# Designing a minibinder for RNA 2',3'-cyclic phosphodiesterase

The target is RNA 2',3'-cyclic phosphodiesterase from Pseudomonadota.

Target sequence: MPRLFIALPVPEEVAAELTALQSGVPDARWTAPENFHVTLCFAGEVDGGTMRDLEEELSDAAGPKFTVTLAGVEQFSSGKQPRALAALVQKSDALDRLQQKVSTIARHCGIEVERRKFRPHVTLARFRAGAETGHHIAQFMSSHAQFRAGPWVAEHFSLYSSRSGRNGSIYTEETAYHLTY

Starting binder: DDDEIAEALIEVMRYQLRHGIFRYYDDVADAAIEQLQRLRAEGNPLAAELDDALFEYWEYGDDFYFFSRDRR

Predicted structure:
């Protein structure tokens, strides 16, 4: 059964700006540029019928185009154990509304989507347990505190399938849903 | 047996990831980190499987939960 998520893509020129951040932290597993995204909803592994329903119904989430801006970076950790580094997305009402529509549609298709506060971001790096890079992460955070990229116009969101590859996760865009004016 | 807790955590993380349900996410992740430290100190080959399961679990769980809780 395919593992599914719904996300906004990151334009190529913004992906290049994100790639320029990806150094100076030992043991970081840097996100490949083709894998940069803003997650709207994680659906997990679903059967083919549920996937077909989700794929069809996601067109109902389509709405106006809107701008996306990246501003700042943040670290996620369990105590001293680093887990991820991310670029933050500036909040916008339009992005929040899209995320809510996508989550509602997923639940309507029978997918169990937990109710959590939406905090959009683009993951830059992940760490395996045992990584000891706290000093370098502090330097990374300080050096990039004023990072900004965009604004860009979000023109579509997509349903992705995910599988494990030899060099990390491989994402396949199953369906794109174009936003309109 | 001695490996029972680590094997149960692997199964739980894989189940939750399959179903997109991350209940007790921080507790599960913290327990897995603790067990991984123990297995590595013992030279236990189960460490490699637990490490891989945890890393995959974090990939999707952190993406969804990373900013869904209060900052500490």
């Amino acid at each position: 059964m395919p593992r599914l998520f719904i996300a906004l893509p990151v334009p190529e020129e913004v992906a290049a700006e994100l790639t320029a951040l990806q150094s100076g932290v030992p043991d970081a597993r840097w996100t490949a540029p083709e894998n940069f995204h803003v997650t709207l909803c994680f659906a997990g592994e679903v059967d083919g019928g549920t996937m077909r329903d989700l794929e069809e119904e996601l067109s109902d989430a389509a709405g106006p185009k809107f701008t996306v801006t990246l501003a700042g970076v943040e670290q996620f950790s369990s105590g001293k154990q680093p887990r991820a580094l991310a670029a933050l997305v500036q909040k916008s009402d339009a992005l929040d509304r899209l995320q809510q529509k996508v989550s509602t549609i997923a639940r309507h298709c029978g997918i169990e989507v937990e109710r959590r506060k939406f905090r959009p971001h683009v993951t830059l790096a992940r760490f395996r347990a045992g990584a000891e890079t706290g000093h370098h992460i502090a330097q990374f955070m300080s050096s990039h505190a004023q990072f900004r990229a965009g604004p860009w116009v979000a023109e579509h969101f997509s349903l992705y399938s995910s599988r494990s590859g030899r060099n990390g996760s491989i994402y396949t865009e199953e369906t794109a849903y174009h936003l309109t004016y | 047996d001695d490996d029972e807790i680590a094997e149960a955590l692997i199964e739980v993380m894989r189940y939750q990831l399959r179903h997109g349900i991350f209940r007790y996410y921080d507790d599960v992740a913290d327990a897995a980190i603790e067990q991984l430290q123990r297995l590595r100190a013992e030279g236990n080959p189960l460490a490699a499987e637990l490490d891989d399961a945890l890393f995959e679990y974090w990939e999707y769980g952190d993406d969804f939960y990373f900013f869904s809780r209060d900052r500490r």

Every structure and binding effect here is computed rather than measured.

## The binder's helix 2 and tail

Step 1. If we mutate the binder D to S at position 30, L to D at 36 and Y to P at 65, do we lose affinity relative to the parent, meaning the current leading design?

Prediction: Yes, affinity falls sharply, and the variant finds no reliable pose. The binder's Y65 lies against target R116, whereas D30 and L36 only graze the target. Proline may disturb helix 3, or aspartate may destabilize helix 2.

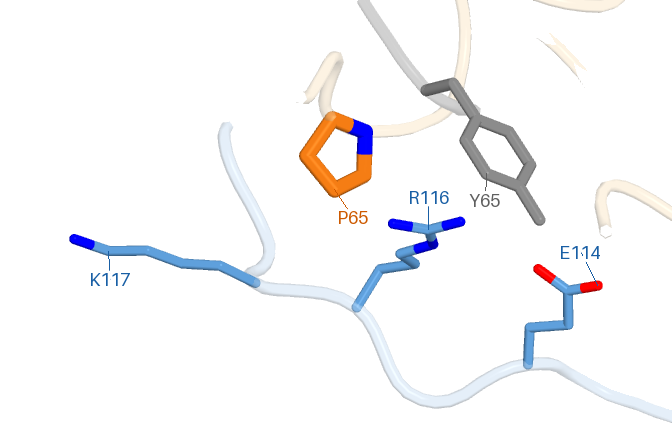
Y to P at position 65 near target E114, R116 and K117, overlaid on the parent's pose, with the old side chain gray, the new orange and target residues blue. Here and below, any dashes link polar atoms that lie close in one sampled model; some don't hold up in repeat predictions, and the text doesn't count them.

Step 2. Claim: I to V at position 33, F to Y at 67 and R to N at 69 make a better binder. Agree or disagree?

Prediction: Disagree; it is about equal, so the parent stays. The binder's V33 still meets target Q81. Its Y67 gives up phenylalanine's contacts with target E74, R119 and H121, suggesting these are dispensable, and N69 loses only a faint touch.

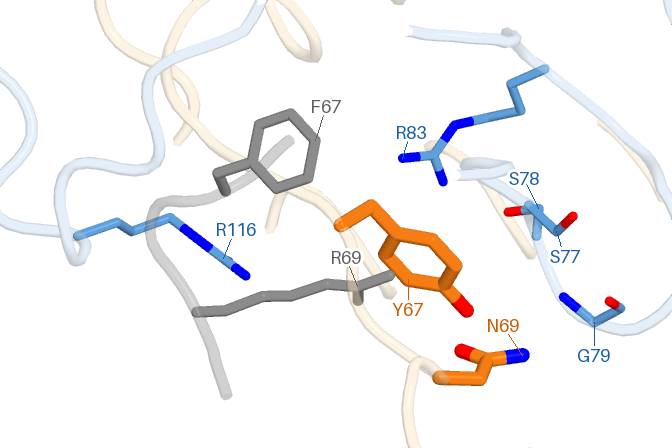
F to Y at position 67 and R to N at 69 near target S78, R83 and R116, with the parent overlaid on the new pose.

## Helix 3 and its neighbors

Step 3. What would you expect from R to H at position 18, E to F at 59, Y to W at 60 and F to P at 67?

Prediction: Expect stronger binding; this variant becomes the parent. The binder's W60 keeps tyrosine's contacts with target R3, F42 and S162, and its larger ring also reaches F5 and Y171. The binder's F59 trades a salt bridge to target R126 for a backbone hydrogen bond, H18 makes a similar trade for a hydrogen bond with target E45, and P67 settles against target F76. Broader aromatic contact may help, but no mutation is tested alone.

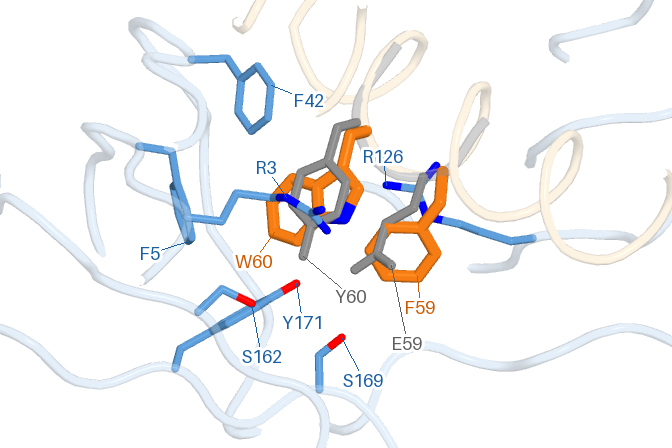
Y to W at position 60 and E to F at 59, with target R3, F5, F42, R126 and Y171.

Step 4. If we swap in I to V at position 21, F to R at 59 and G to F at 61, does the binder hold on any differently?

Prediction: Yes, it loses some hold, and the parent stays. The binder's R59 puts positive charge beside target R126, a plausible source of repulsion. New contacts, from binder V21 to target E114 and binder F61 to target R116, evidently do not compensate.

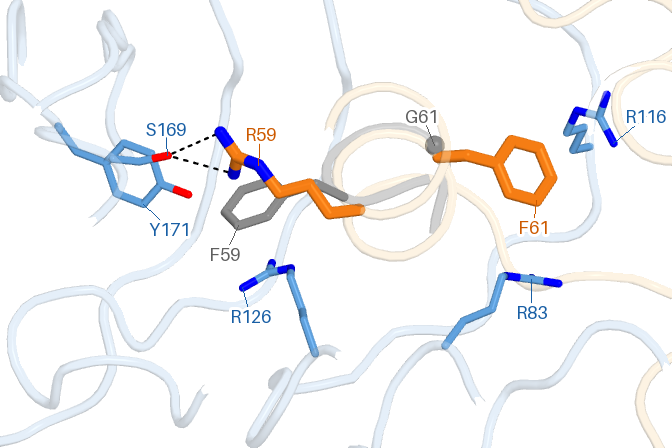
F to R at position 59 and G to F at 61, with target R116, R126 and S169.

Step 5. If we change A to L at position 29, F to H at 55 and P to T at 67, do we lose affinity?

Prediction: Yes, heavily; no dependable complex emerges, and the variant is dropped. The parent's F55 nestles among target R29, R126, F127 and R128. Smaller, more polar histidine may suit that site poorly, though the other mutations could contribute.

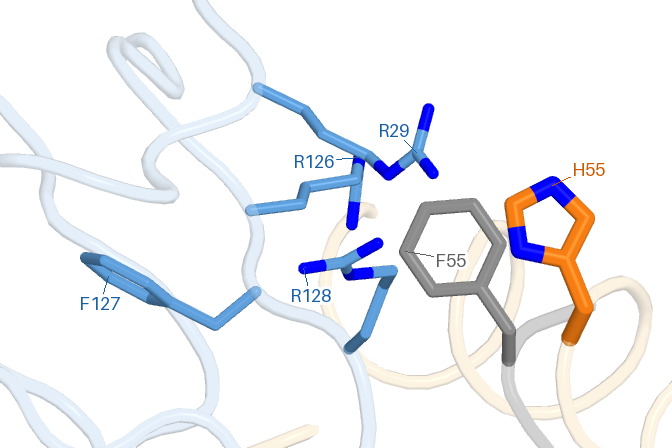
F to H at position 55, with target R29, R126, F127 and R128.

Step 6. Claim: H to F at position 18, F to P at 59 and R to A at 69 improve binding. Agree or disagree?

Prediction: Disagree; it binds far worse, so we keep the parent. The binder's F18 loses the hydrogen bonds to target E45, and A69 loses this parent's salt bridge to target E74. The pose shifts, perhaps because proline distorts helix 3.

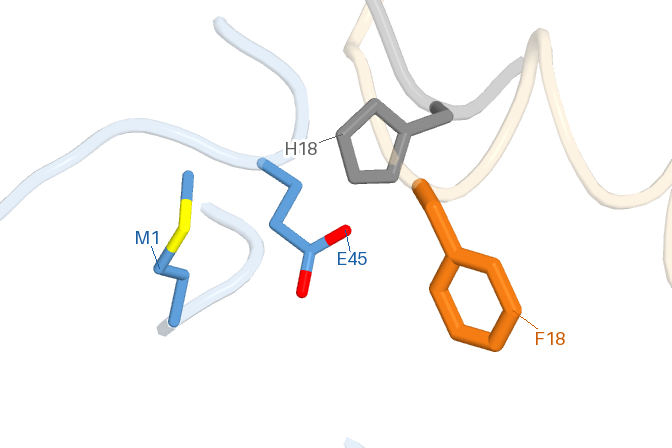
H to F at position 18, with target M1 and E45.

## Where helix 3 meets the tail

Step 7. What would you expect from V to I at position 28, D to S at 62, F to G at 66 and R to D at 69?

Prediction: Expect much weaker binding; nothing carries forward. The binder's S62 loses aspartate's salt bridge to target R83 and its backbone hydrogen bond to H121. The binder's G66 vacates a patch including target F76, R119 and H121, and D69 no longer pairs with target E74. Position 28 makes no lasting contact either way.

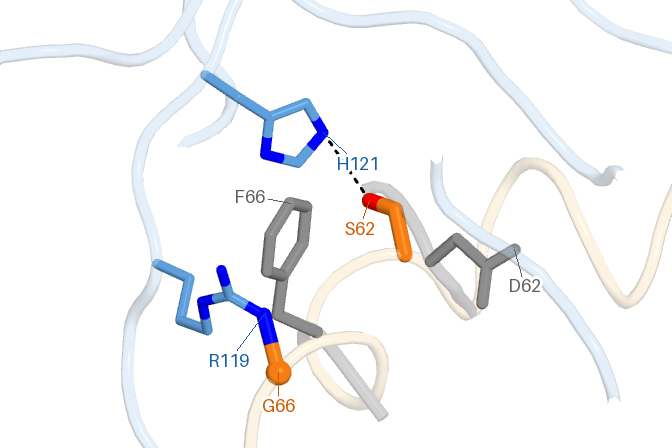
F to G at position 66 and D to S at 62 near target R119 and H121, with the parent overlaid on the new pose.

Step 8. If we swap in Y to E at position 25, D to Y at 52, F to L at 64 and F to S at 66, does the binder's grip change?

Prediction: Yes, it weakens drastically, leaving no credible pose, and the parent stays. The mutations remove the binder's D52 charge opposite target R128, its F64 ring against target T39 and F42, and its rings at 25 and 66. Their separate costs are unknown.

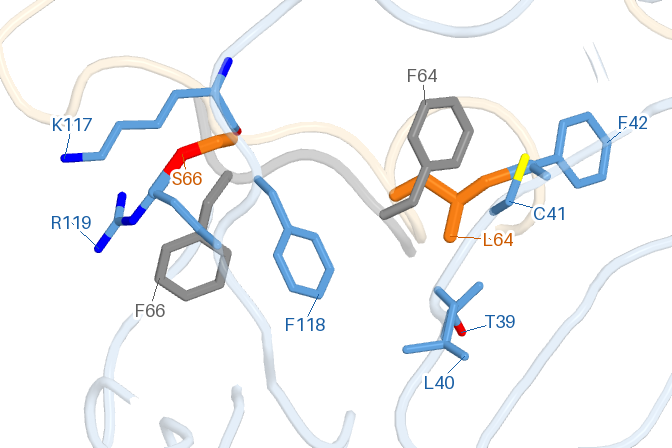
F to S at position 66 and F to L at 64, with target T39, F42, F118 and R119.

Step 9. If we change G to F at position 61, F to G at 66 and R to D at 71, do we lose affinity?

Prediction: No, we gain it, and this becomes the parent. The binder's F61 lies against target R116, while D71 forms a salt bridge with the same arginine, so ring and acid may work together. The binder's G66 again sheds the ring's contacts. That loss is tolerable here, which shifts suspicion in step 7 toward positions 62 and 69.

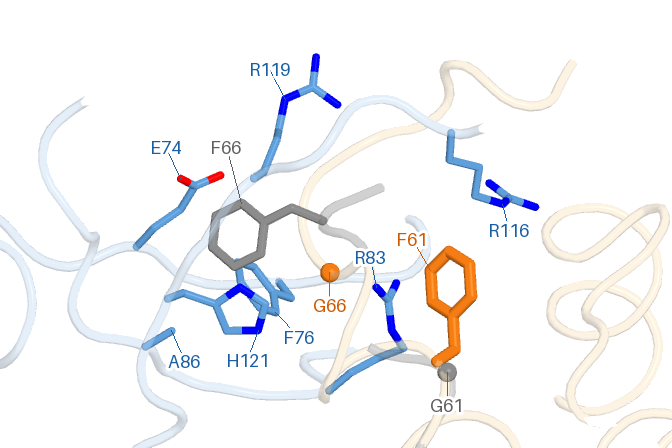
F to G at position 66 and G to F at 61, with target F76, R116, R119 and H121.

## The end of helix 1 and the aromatic contacts

Step 10. Claim: H to F at position 18, H to Q at 19 and G to S at 20 give a better binder. Agree or disagree?

Prediction: Disagree; it binds much worse and is set aside. As in step 6, the binder's F18 makes no hydrogen bonds to target E45, a likely cost. Its Q19 remains peripheral. Its S20 gains a hydrogen bond to the backbone of target E112, but may strain a turn suited to glycine.

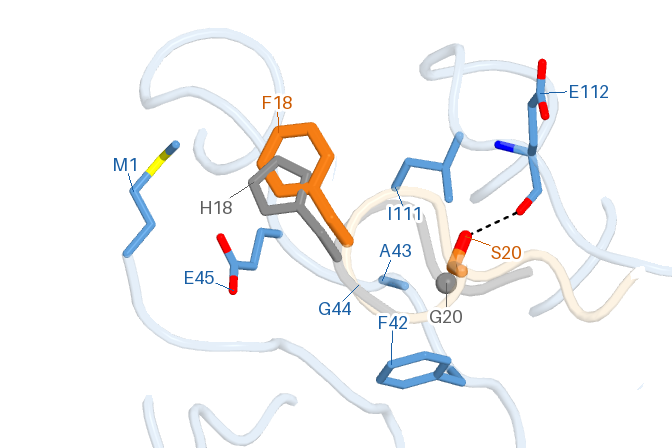
G to S at position 20 and H to F at 18, with target F42, A43, E45 and E112.

Step 11. What would you expect from F to H at position 22, W to V at 58, F to E at 59 and P to Q at 67?

Prediction: Expect far weaker binding, so the parent stays. The binder's V58 cannot span target Q81, R83, R128 and A129 as tryptophan does, and its H22 loses target F42. Both losses probably matter. The binder's E59 does not recover its original salt bridge to target R126, and Q67 makes only glancing contacts.

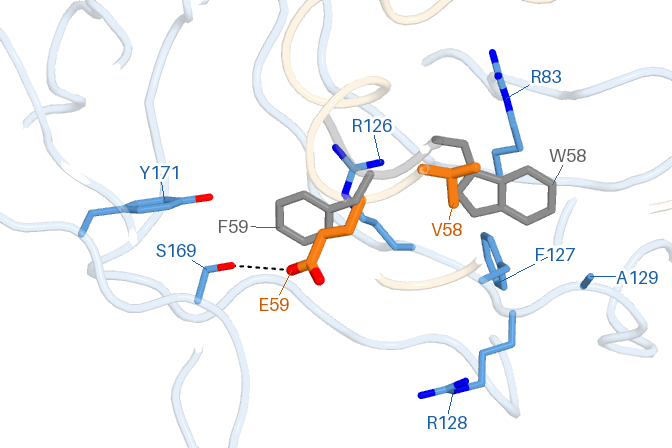
W to V at position 58 and F to E at 59, with target R83, R126, R128 and A129.

Step 12. If we swap in L to I at position 17, H to R at 18, I to V at 21 and W to Y at 60, does the binder hold on differently?

Prediction: Yes, it loses much of its hold and is discarded. The binder's I17 no longer reaches target F42, R18 loses a hydrogen bond to target E45, and Y60 withdraws from target F5, S162 and Y171. These modest changes do not clearly explain so large a drop.

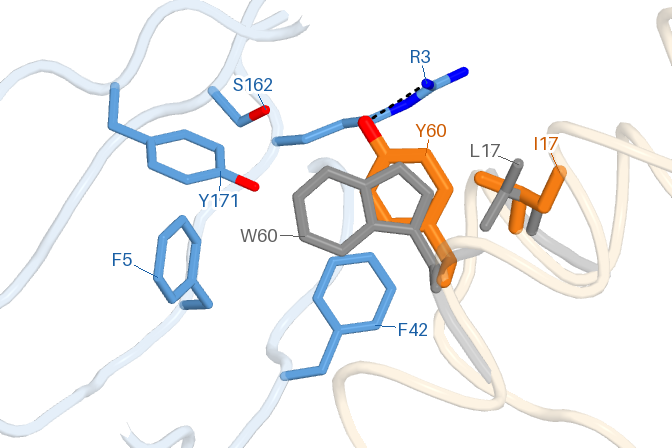
W to Y at position 60 and L to I at 17, with target R3, F5, F42 and Y171.

Step 13. If we change F to Y at position 22, D to V at 30 and F to I at 59, do we lose affinity?

Prediction: Yes, by a wide margin, and the parent stays. The binder's Y22 leaves target F42 and loses its backbone hydrogen bonds to E114 and R116, so the added hydroxyl may displace the loop. The binder's I59 still touches target R126 but without the backbone bond, and V30 stays marginal.

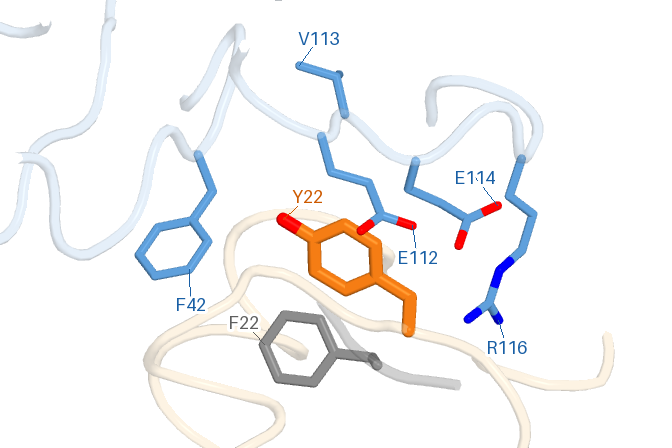
F to Y at position 22, with target F42, V113, E114 and R116.

Step 14. Claim: H to R at position 18, Y to F at 25, F to Q at 59 and W to Y at 60 strengthen binding. Agree or disagree?

Prediction: Disagree; it is about equal and is not adopted. The binder's Q59 hydrogen-bonds to target S169, and Y60 to target S162 and S164, perhaps offsetting lost ring contact. Its F25 rests on target R83. Since binder R18 and Y60 are tolerated here, step 12 may owe more to I17 or V21.

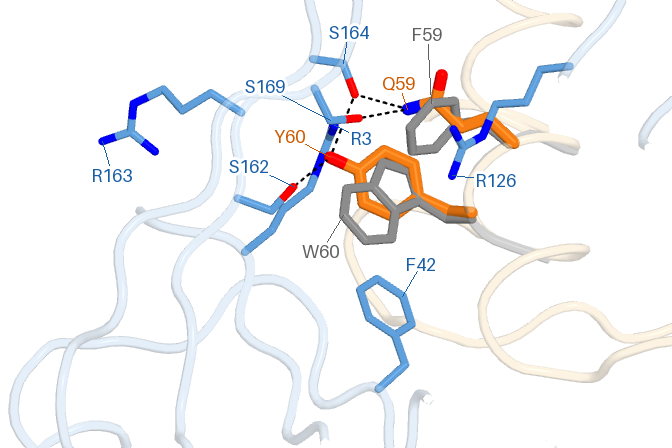
W to Y at position 60 and F to Q at 59, with target R126, S162, S164 and S169.

## Around the target's R83 and E112

Step 15. What would you expect from H to I at position 18, G to H at 20 and D to W at 62?

Prediction: Expect much weaker binding, with no trustworthy pose; the parent stays. The binder's D62 fits among target F76, R83 and A84, where tryptophan would add bulk and remove a salt bridge. The other mutations may also disturb the approach to target E45.

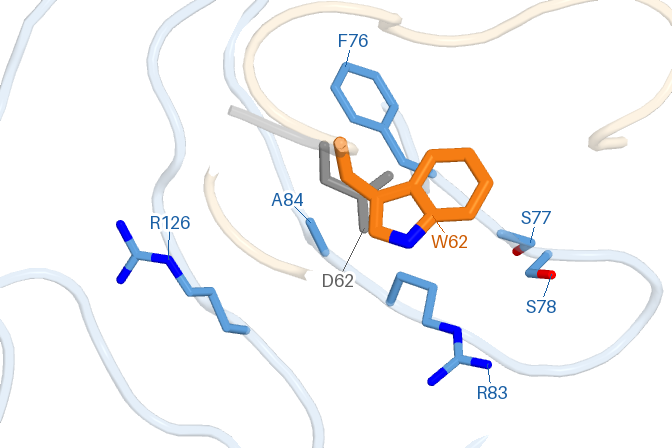
D to W at position 62, with target F76, R83 and A84.

Step 16. If we swap in I to L at position 21, R to Q at 23 and D to E at 62, does the binder's hold change?

Prediction: Yes, it weakens, so we keep the parent. The binder's longer E62 switches its salt bridge from target R83 to R126, and binder Y25 loses its hydrogen bond to that R83. The binder's Q23 forfeits a salt bridge to target E112, which L21 still touches. Either altered charge pairing could be responsible.

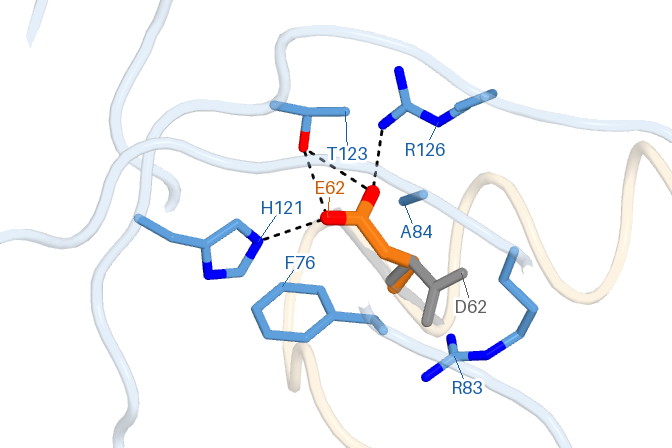
D to E at position 62, with target R83, H121, T123 and R126.

Step 17. If we change L to V at position 17, I to L at 21 and Y to F at 25, do we lose affinity?

Prediction: No, we gain it, and all three mutations are kept. The binder's V17 eases away from target R3 and F42, L21 stays against target E112, and F25 replaces a hydrogen bond to target R83 with ring contact. Elsewhere, binder H18 reaches target M1 and binder Y65 bonds to the backbone of target E114. The fit may settle better overall, but the contacts single out no cause.

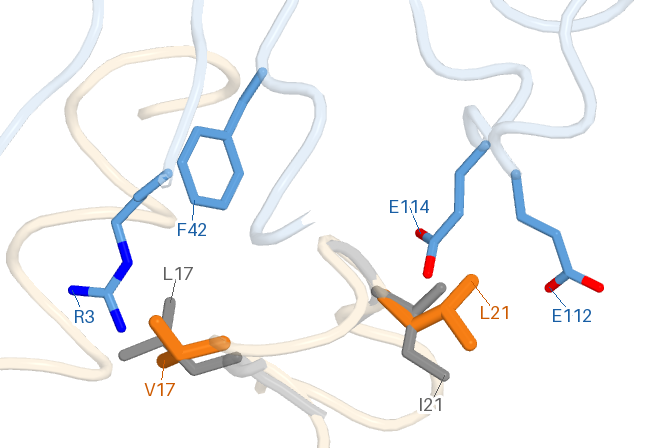
L to V at position 17 and I to L at 21, with target R3, F42, E112 and E114.

## What this target wants

The best design combines steps 3, 9 and 17. It is predicted to bind far better than the starting binder, with a confidently modelled interface.

Final binder: DDDEIAEALIEVMRYQVHHGLFRYFDDVADAAIEQLQRLRAEGNPLAAELDDALFEYWFWFDDFYGPSRDDR

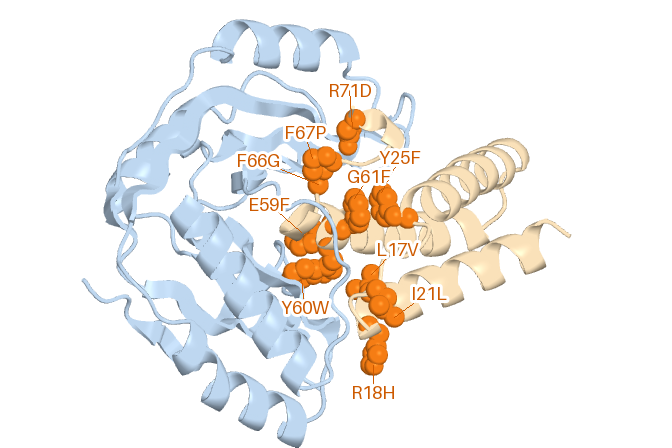
The final complex, with the target pale blue, the binder pale orange and side chains that differ from the start as orange spheres.

The predictions favor an aromatic helix 3, with binder F55 and W58 around target R128, and binder W60 and F64 against target F42. Binder F59 and F61 lie along target R126 and R116. Positions 59 and 60 have some latitude, since glutamine and tyrosine are tolerated together.

They also favor well-placed charges: binder D62 facing target R83, binder D51 and D52 facing target R128, and binder E56 facing target R3. At the end of helix 1, the binder does best with histidine, or possibly arginine, at 18 opposite target E45, followed by G20, F22 and an R23 that pairs with target E112. The tail does not appear to need rings at 66 or 67.

The predictions argue against proline inside helix 3, positive charge at 59, hydrophobic residues at 18, smaller rings or aliphatic replacements at 55 and 58, and any tested substitute for F22 or D62. Because mutations always come in groups, each preference remains an inference.